Side-chain replacements in a nanobody against a HEAT repeat protein

A binder that covers charged and polar groups must make up for the water it displaces, while also fitting any nonpolar surface between them. That was the problem posed by a largely helical site on a HEAT repeat domain-containing protein from Scytonema sp. UIC 10036, where aspartate, asparagine, lysine and arginine lay among isoleucine and tyrosine side chains.

The target sequence, possibly a single domain of the protein, was: MRAEVVQELARSFKDDPDTLTILKANTNADDWKVRVVALRELARGFKDDPDTFTILKDYAKCNDSNIQKVALRELARGFKNDPDILNILKACASSDDSKVQKAALRELARGFKIDIQKDKELLKEIRQL

The starting nanobody was: QVQLVESGGGSVQAGGSLRLSCAASGNTKSINAMGWFRQGPGKEREGVASIGVYAGSKYYTDSVKGRFTISQDNAKNTIYLQMNSLKPEDTAMYFCAGARSGRPYLTNVDEVDYWGRGTQVTVSS

Here is the predicted structure of the unmutated complex.
Amino acid sequence: MRAEVVQELARSFKDDPDTLTILKANTNADDWKVRVVALRELARGFKDDPDTFTILKDYAKCNDSNIQKVALRELARGFKNDPDILNILKACASSDDSKVQKAALRELARGFKIDIQKDKELLKEIRQL
Amino acid sequence: QVQLVESGGGSVQAGGSLRLSCAASGNTKSINAMGWFRQGPGKEREGVASIGVYAGSKYYTDSVKGRFTISQDNAKNTIYLQMNSLKPEDTAMYFCAGARSGRPYLTNVDEVDYWGRGTQVTVSS
């Protein structure tokens, strides 16, 4: 399924129960562009489904930087109040993958300043962005 | 290295239930996803169910949805497959699978880094 079709389905047919099923399936599509769109639309349109948060957390740890960056951004912005999110961001800020590391540091700096204000090593890494 | 050991296979009448277990040992912290594949007589090995180990996101192939449930006990490094409403078509060798990286949905044999030896499930009519 093309990425444009996945996006249109998620936005125009949100109330159809097949939409959620199709989005979940397309988070594992062969085309990385389709995976990214499916995960983003799932995260933004279907926050109330309990699988959404679980899927996002597993993708934040999946060792694929393209989809990890999307998962980290959507977790940090849509699920900020869950205590797991700070822990996930801190772990990913130590990633060997510089794209993942920078994505985590940006979200920490953007939305978690109070939570990290006493972490001198983390603040040092953020300043070097 | 990781070793995967399955148990719980056997013979059952159609409509019956079985529970498979797969215990992982060795360098288990390297595993990102675990799951179950099956291979019936004369067929290719196919994905059945998988679970992302970090948060527990789950995938099922269409033919088992509503009948099979995957779960995990992270303290024991073990996953389970509860198989209810079994059909003769479910007869296969069931293999535990593990992967070090990638997506939490194990659907392709090429994604698997570690295989168990398999456990036979036979469903008679």
């Amino acid at each position: 399924m093309r990425a444009e079709v996945v996006q249109e389905l998620a936005r125009s047919f949100k109330d159809d129960p097949d939409t959620l099923t199709i989005l979940k399936a397309n988070t594992n599509a062969d085309d990385w562009k389709v995976r990214v769109v499916a995960l983003r639309e799932l995260a933004r349109g279907f926050k109330d489904d309990p699988d959404t948060f679980t899927i996002l957390k597993d993708y934040a740890k999946c060792n694929d930087s393209n989809i990890q960056k999307v998962a980290l951004r959507e977790l940090a912005r849509g699920f900020k109040n869950d205590p797991d999110i700070l822990n996930i961001l801190k772990a990913c800020a130590s990633s060997d993958d510089s794209k993942v590391q920078k994505a985590a540091l940006r979200e920490l700096a953007r939305g978690f300043k109070i939570d990290i204000q006493k972490d001198k090593e983390l603040l040092k890494e953020i300043r070097q962005l | 290295q990781v070793q995967l050991v399955e148990s719980g296979g056997g013979s059952v009448q159609a409509g019956g239930s079985l529970r498979l277990s797969c215990a992982a040992s060795g360098n288990t912290k390297s595993i990102n996803a675990m799951g179950w594949f099956r291979q019936g007589p004369g067929k290719e090995r196919e994905g059945v169910a998988s679970i992302g180990v970090y948060a527990g996101s789950k995938y099922y192939t269409d033919s088992v949805k509503g009948r099979f449930t995957i779960s995990q006990d992270n303290a024991k490094n073990t996953i389970y497959l509860q198989m209810n409403s079994l059909k003769p078509e479910d007869t296969a060798m069931y293999f535990c699978a593990g992967a070090r990286s990638g997506r939490p949905y194990l659907t392709n044999v090429d994604e698997v880094d570690y295989w168990g030896r398999g456990t036979q499930v036979t469903v008679s009519s």

Nothing here was measured: the structures were predicted, and each change in binding reflects how the predicting model scored that mutant's interface. Residues are numbered sequentially along each chain, without an antibody numbering scheme. Target residues are labelled as such, and all others belong to the nanobody.

In the starting model, residues 54 to 57 of the binding loop CDR2 directed backbone hydrogen bonds at target D58. A second loop, CDR3, lay alongside and reached target N28, Y59, C62 and N63. A script chose the replacements in pairs, and each mutant was built from and compared with the best design so far.

The first mutant combined G52Y in CDR2 with P104L in CDR3. G52 had only grazed target D58, whereas P104 rested against target D58 and Y59. The pair was predicted to destabilize the complex severely. The nanobody could no longer be placed with confidence, so no new contacts could be read. A tyrosine ring may have found too little room where glycine had been, although the leucine could also have contributed.

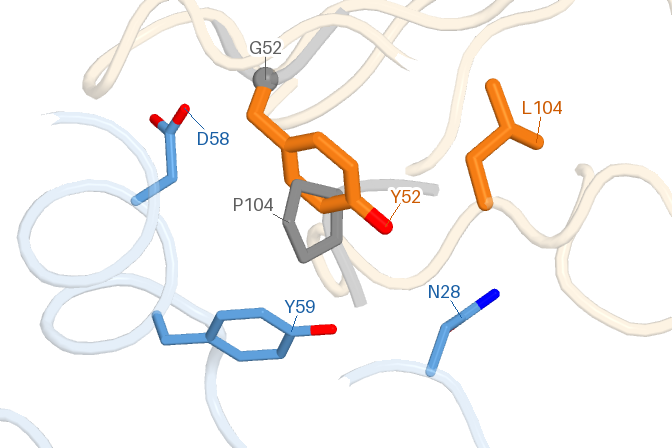
P104L and G52Y are overlaid on the earlier pose near target N28, D58 and Y59, with old side chains gray, new ones orange and target residues blue. Each close-up shows one of several predicted models, with close polar atoms joined by dashes; a bond that most other predictions lack is treated as absent in the text.

The next mutant carried S57Y and P104G. S57 had hydrogen-bonded to target D58 through both backbone and side chain and touched target T54 and I55, while P104 covered target D58 and Y59. This was a far poorer predicted binder, with no reliable binding geometry. Tyrosine probably could not reproduce the short reach of the serine hydroxyl, and glycine would have given up both the packing and the rigidity of proline.

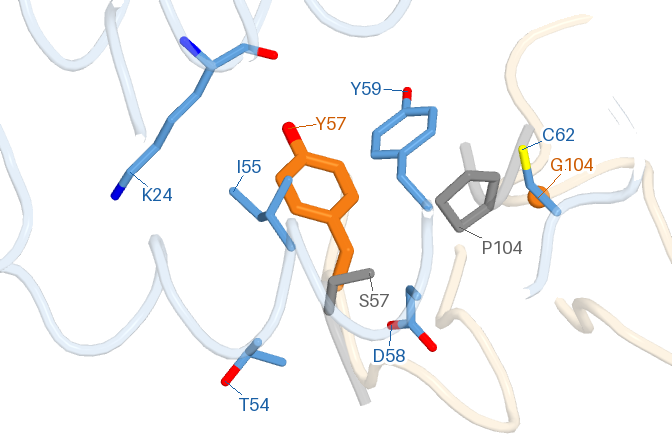
S57Y and P104G are overlaid on the earlier pose beside target T54, I55, D58 and Y59.

A55S and G102A each enlarged a small residue. A55 had lain against target T54 and K57 with its backbone bonded to target D58, and G102 had shared a backbone hydrogen bond with target C62. Together the replacements were predicted to be very damaging, and the model found no convincing arrangement. Glycine can adopt backbone angles that are unfavorable for other residues, so even a methyl group may have disturbed CDR3, though the effect of the serine could not be separated.

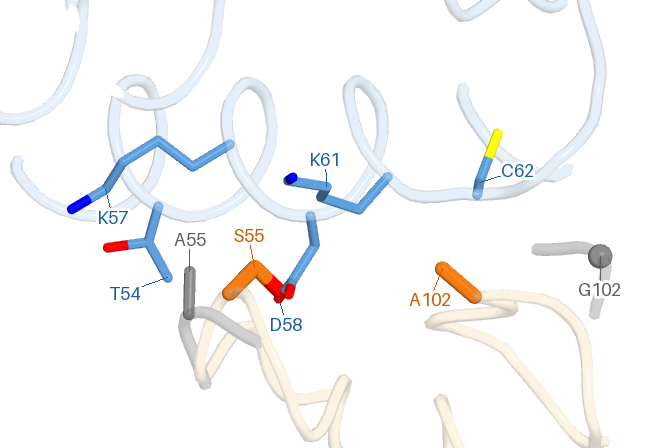
A55S and G102A are shown on the earlier pose with target T54, K57, D58 and C62.

N32H in CDR1 was paired with G56N. N32 had made slight contact with target K61 and C62, and the backbone of G56 had bonded to target D58. By the score, the mutant was far inferior to the starting design. Its position on the target was uncertain. One possible explanation was that a side chain at position 56 distorted the turn around the aspartate; another was that histidine fitted poorly.

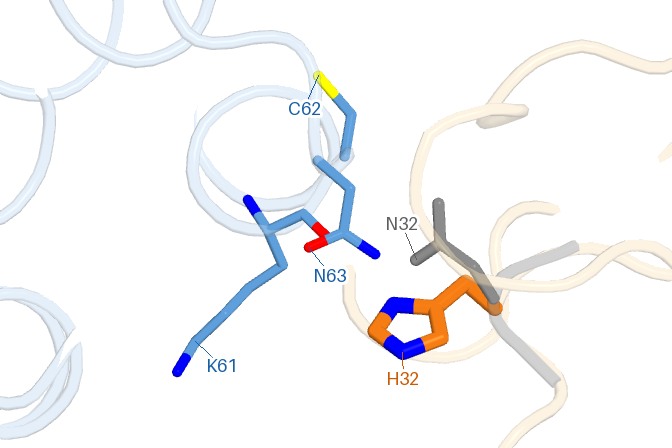
N32H is shown on the earlier pose near target K61, C62 and N63.

S30T in CDR1 and E111Q in CDR3 altered two residues that had no consistent contact with the target. The mutant was a better predicted binder, and both replacements were carried forward. T30 still made no steady contact, and Q111 only brushed target N28. The loss of a negative charge may have mattered, but the contacts did not explain the gain.

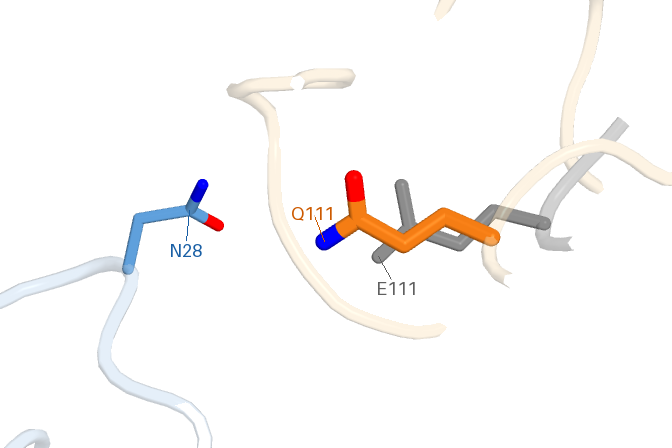
E111Q is shown with target N28.

On this background, S101R and P104I were introduced into CDR3. S101 had touched target N63, and P104 still lay on target D58 and Y59. These replacements were predicted to stabilize the complex, and the mutant became the best design so far. I104 kept the contacts of proline and also reached target I55, whereas R101 found no lasting partner. Elsewhere, N32 gained hydrogen bonds to target N63 and the backbone of target C62, S57 exchanged its packing on target T54 and I55 for a bond to the backbone of the former, and R103 ceased to pack against target R35. The branched isoleucine plausibly covered the nonpolar patch better, but neither replacement was tested alone.

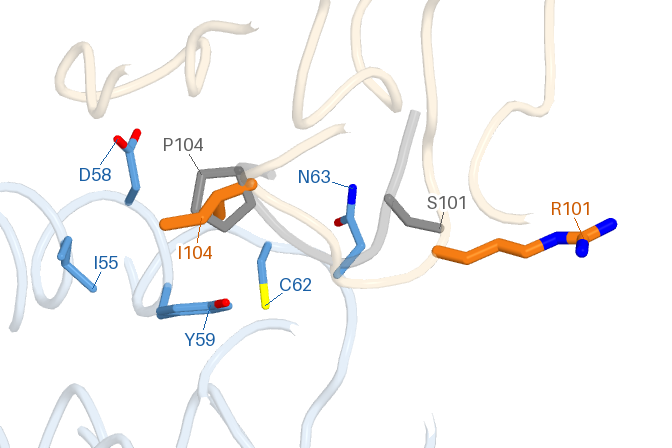
P104I and S101R are shown with target I55, D58, Y59, C62 and N63.

Y54W and A55E changed neighboring residues of CDR2. Y54 had nestled against target K57, K61 and I88, and A55 against target K57 and D58, with both backbones bonded to that aspartate. The predicted effect was a large destabilization, and no dependable pose emerged. Glutamate may have been repelled by target D58, or the larger indole ring may not have fitted where tyrosine did.

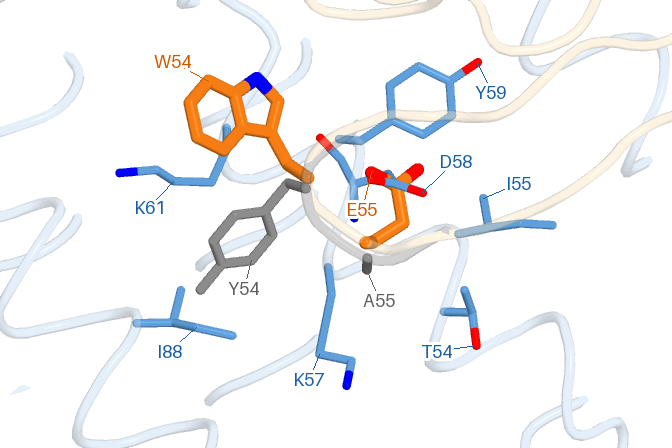
Y54W and A55E are overlaid on the earlier pose near target K57, D58, K61 and I88.

Another mutant joined G102R to I104L. G102 had supplied the backbone bond to target C62, and I104 had contacted target I55, D58 and Y59. It proved much inferior by the score. R102 lay against target D64 without the backbone bond, L104 did not reach target I55, and the hydrogen bonds recently gained by N32 and S57 disappeared. Added packing by S57 and R103 evidently did not compensate. Both the glycine backbone and the branching of isoleucine may therefore have helped to seat the loop.

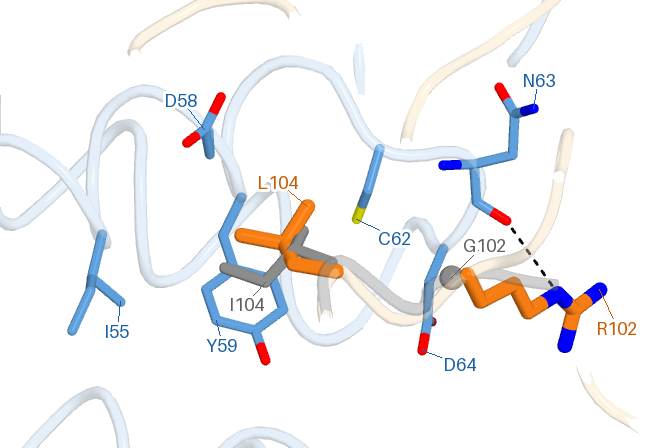
I104L and G102R are shown with target I55, D58, Y59, C62 and D64.

R100S and T107N flanked the contacting stretch of CDR3. R100 had lightly touched target C62 and N63, and T107 had hydrogen-bonded to target N28. The combination was predicted to be highly damaging and left the binding mode unresolved. The threonine bond may have been lost, or the arginine may have supported the loop in a way that its sparse target contacts did not reveal.

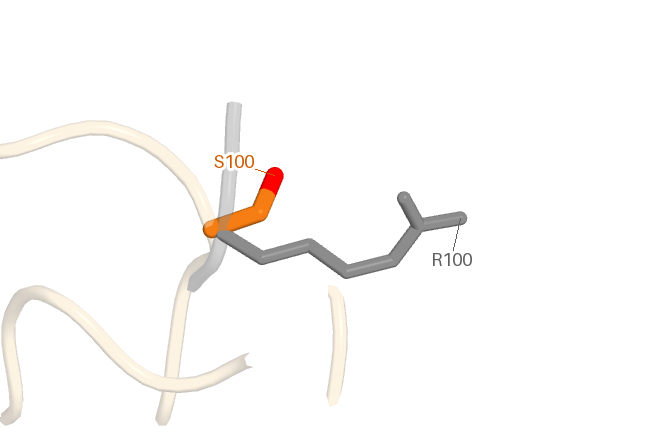
R100S is shown on the earlier pose, with no target residue near enough to be drawn.

N32D and R103F both made the nanobody more negative. N32 had hydrogen-bonded to target C62 and N63. R103 had bonded to target N28 and formed a salt bridge with target D30, but also lay near the like charge of target R35. The pair was predicted to be tolerated, with about the same score, and was not carried forward. D32 bonded to the backbone and side chain of target N63, and F103 packed against target N28 and R35. The backbone bond of G102 switched from target C62 to target R35, Y105 gained contacts with target K24 and N28, and T107 lost its hydrogen bond. New contacts and relief of repulsion may have balanced the lost polar interactions.

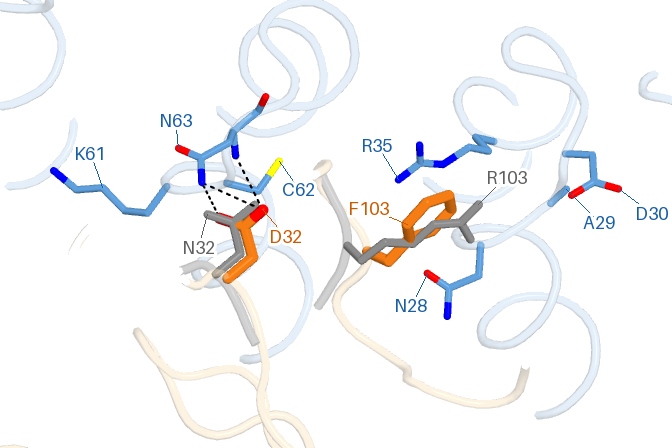
R103F and N32D are shown with target N28, D30, R35, C62 and N63.

T30A and Y105F each removed a hydroxyl group. T30 had by now made glancing contact with target N63, and Y105 rested on target N28 and I55. The replacements were predicted to be advantageous, and both were kept. A30 remained at the margin, while F105 preserved the ring's packing and added a backbone hydrogen bond to target N28. The less polar ring may have let the backbone settle closer, although a contribution from A30 could not be excluded.

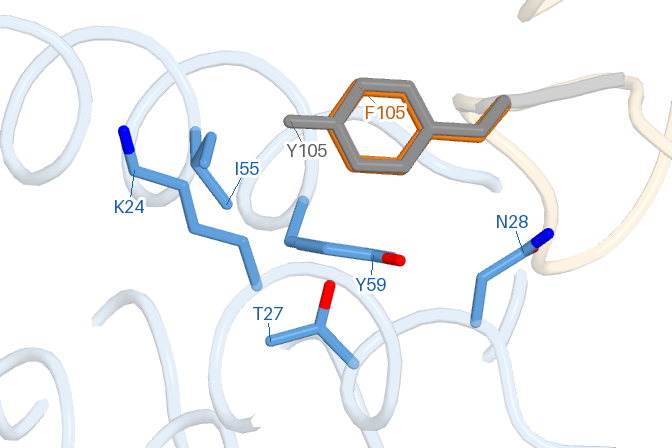
Y105F is shown with target K24, T27, N28, I55 and Y59.

Y54A was then combined with G56A. Both original residues had bonded to target D58 through their backbones, and the tyrosine ring had contacted target K57, K61 and I88. A much poorer predicted binder resulted. Both backbone bonds survived, but A54 packed only against target D58 and K61, and R103 lost a bond to the backbone of target A29. This suggested that the backbone bonds were not enough without the ring's packing, though the methyl group at position 56 may have carried its own cost.

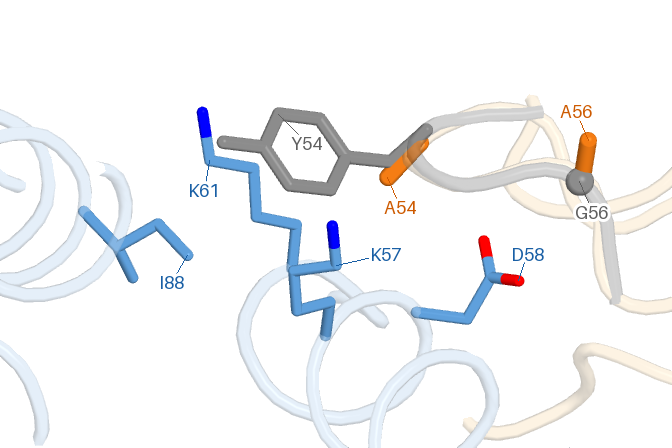
Y54A and G56A are shown with target K57, D58, K61 and I88.

G102M and F105I replaced the glycine bonded to target C62 and the ring lying on target N28 and I55. The mutant scored as far inferior to the best design so far. M102 only skimmed target Y59 and C62 and lacked the backbone bond. I105 held on to target N28 but lost target I55, and N32 and S57 also lost hydrogen bonds. As with arginine, a long side chain at position 102 seemed to unsettle the interface, and isoleucine probably lacked the reach of the ring.

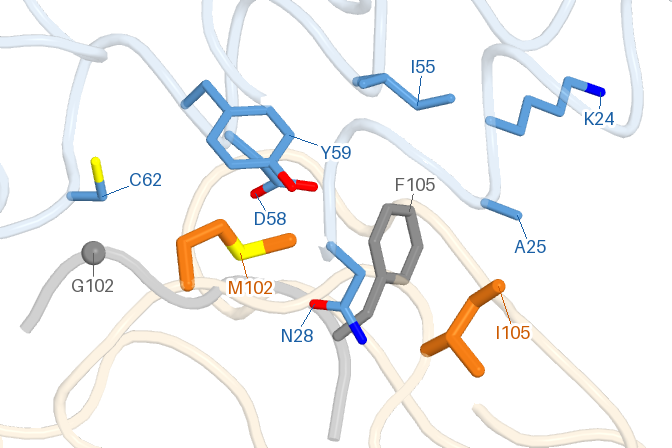
F105I and G102M are shown with target N28, I55, Y59 and C62.

N32L was paired with I104G. N32 had touched target C62 and hydrogen-bonded to target N63, while I104 had spanned target I55, D58 and Y59. The complex was predicted to be greatly destabilized, and its geometry was too uncertain to interpret. The side chain of leucine cannot form hydrogen bonds, and glycine would leave the nonpolar patch uncovered, so either change could have been responsible.

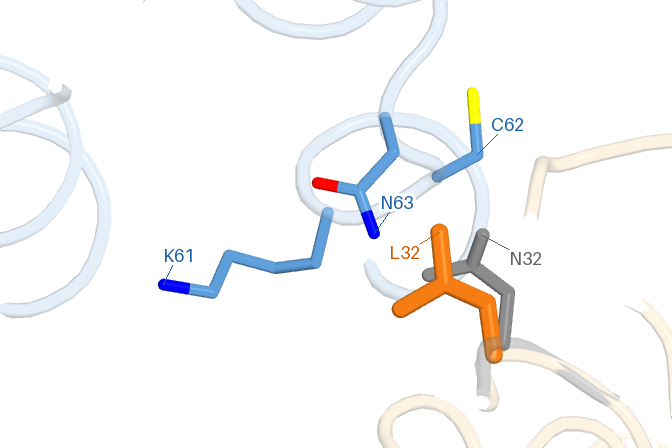
N32L is overlaid on the earlier pose near target K61, C62 and N63.

G52D and Y54F both fell in CDR2, where G52 had just reached target D58 and Y54 had lain against target K57, K61 and I88. This mutant was a far poorer predicted binder and could not be reliably positioned. Crowding at position 52, as suspected with tyrosine, may have been compounded by repulsion from target D58. A role for the Y54 hydroxyl nevertheless remained possible.

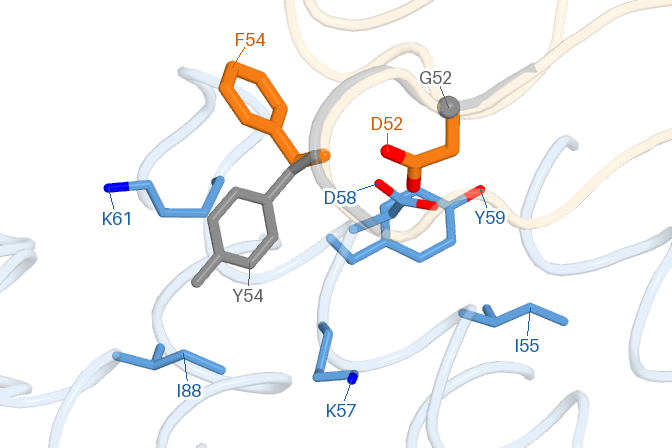
Y54F and G52D are overlaid on the earlier pose beside target K57, D58, K61 and I88.

The best design overall was the one produced by T30A and Y105F. It differed from the start by S30A, S101R, P104I, Y105F and E111Q, and it was a far better predicted binder, with a confidently modelled interface.

Its sequence was: QVQLVESGGGSVQAGGSLRLSCAASGNTKAINAMGWFRQGPGKEREGVASIGVYAGSKYYTDSVKGRFTISQDNAKNTIYLQMNSLKPEDTAMYFCAGARRGRIFLTNVDQVDYWGRGTQVTVSS

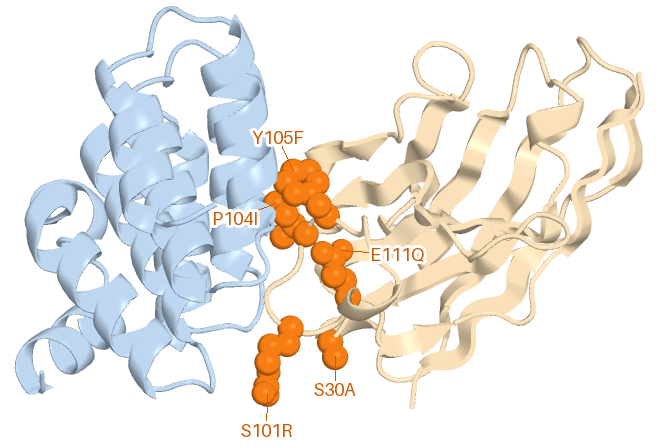
The whole final complex is shown with the target pale blue, the nanobody pale orange and the side chains that differ from the start as orange spheres.

Taken together, the predictions favored a binder that surrounded target D58 with backbone hydrogen bonds from residues 54 to 57, with tyrosine at 54 against target K57, K61 and I88, alanine and glycine at 55 and 56, and a short hydroxyl side chain at 57. In CDR3 they favored glycine at 102 for the bond to target C62, isoleucine at 104 over target I55 and Y59, and phenylalanine at 105 against target N28 and I55. Polar side chains at 32, 103 and 107 served target N63, N28 and D30, although aspartate at 32 together with phenylalanine at 103 was tolerated.

The predictions disfavored mutants that added side chains at glycines 52, 56 or 102, placed acidic groups near target D58, or removed the packing bulk at 54 or 104. Because every replacement was made with a partner, these preferences for individual positions remained inferences.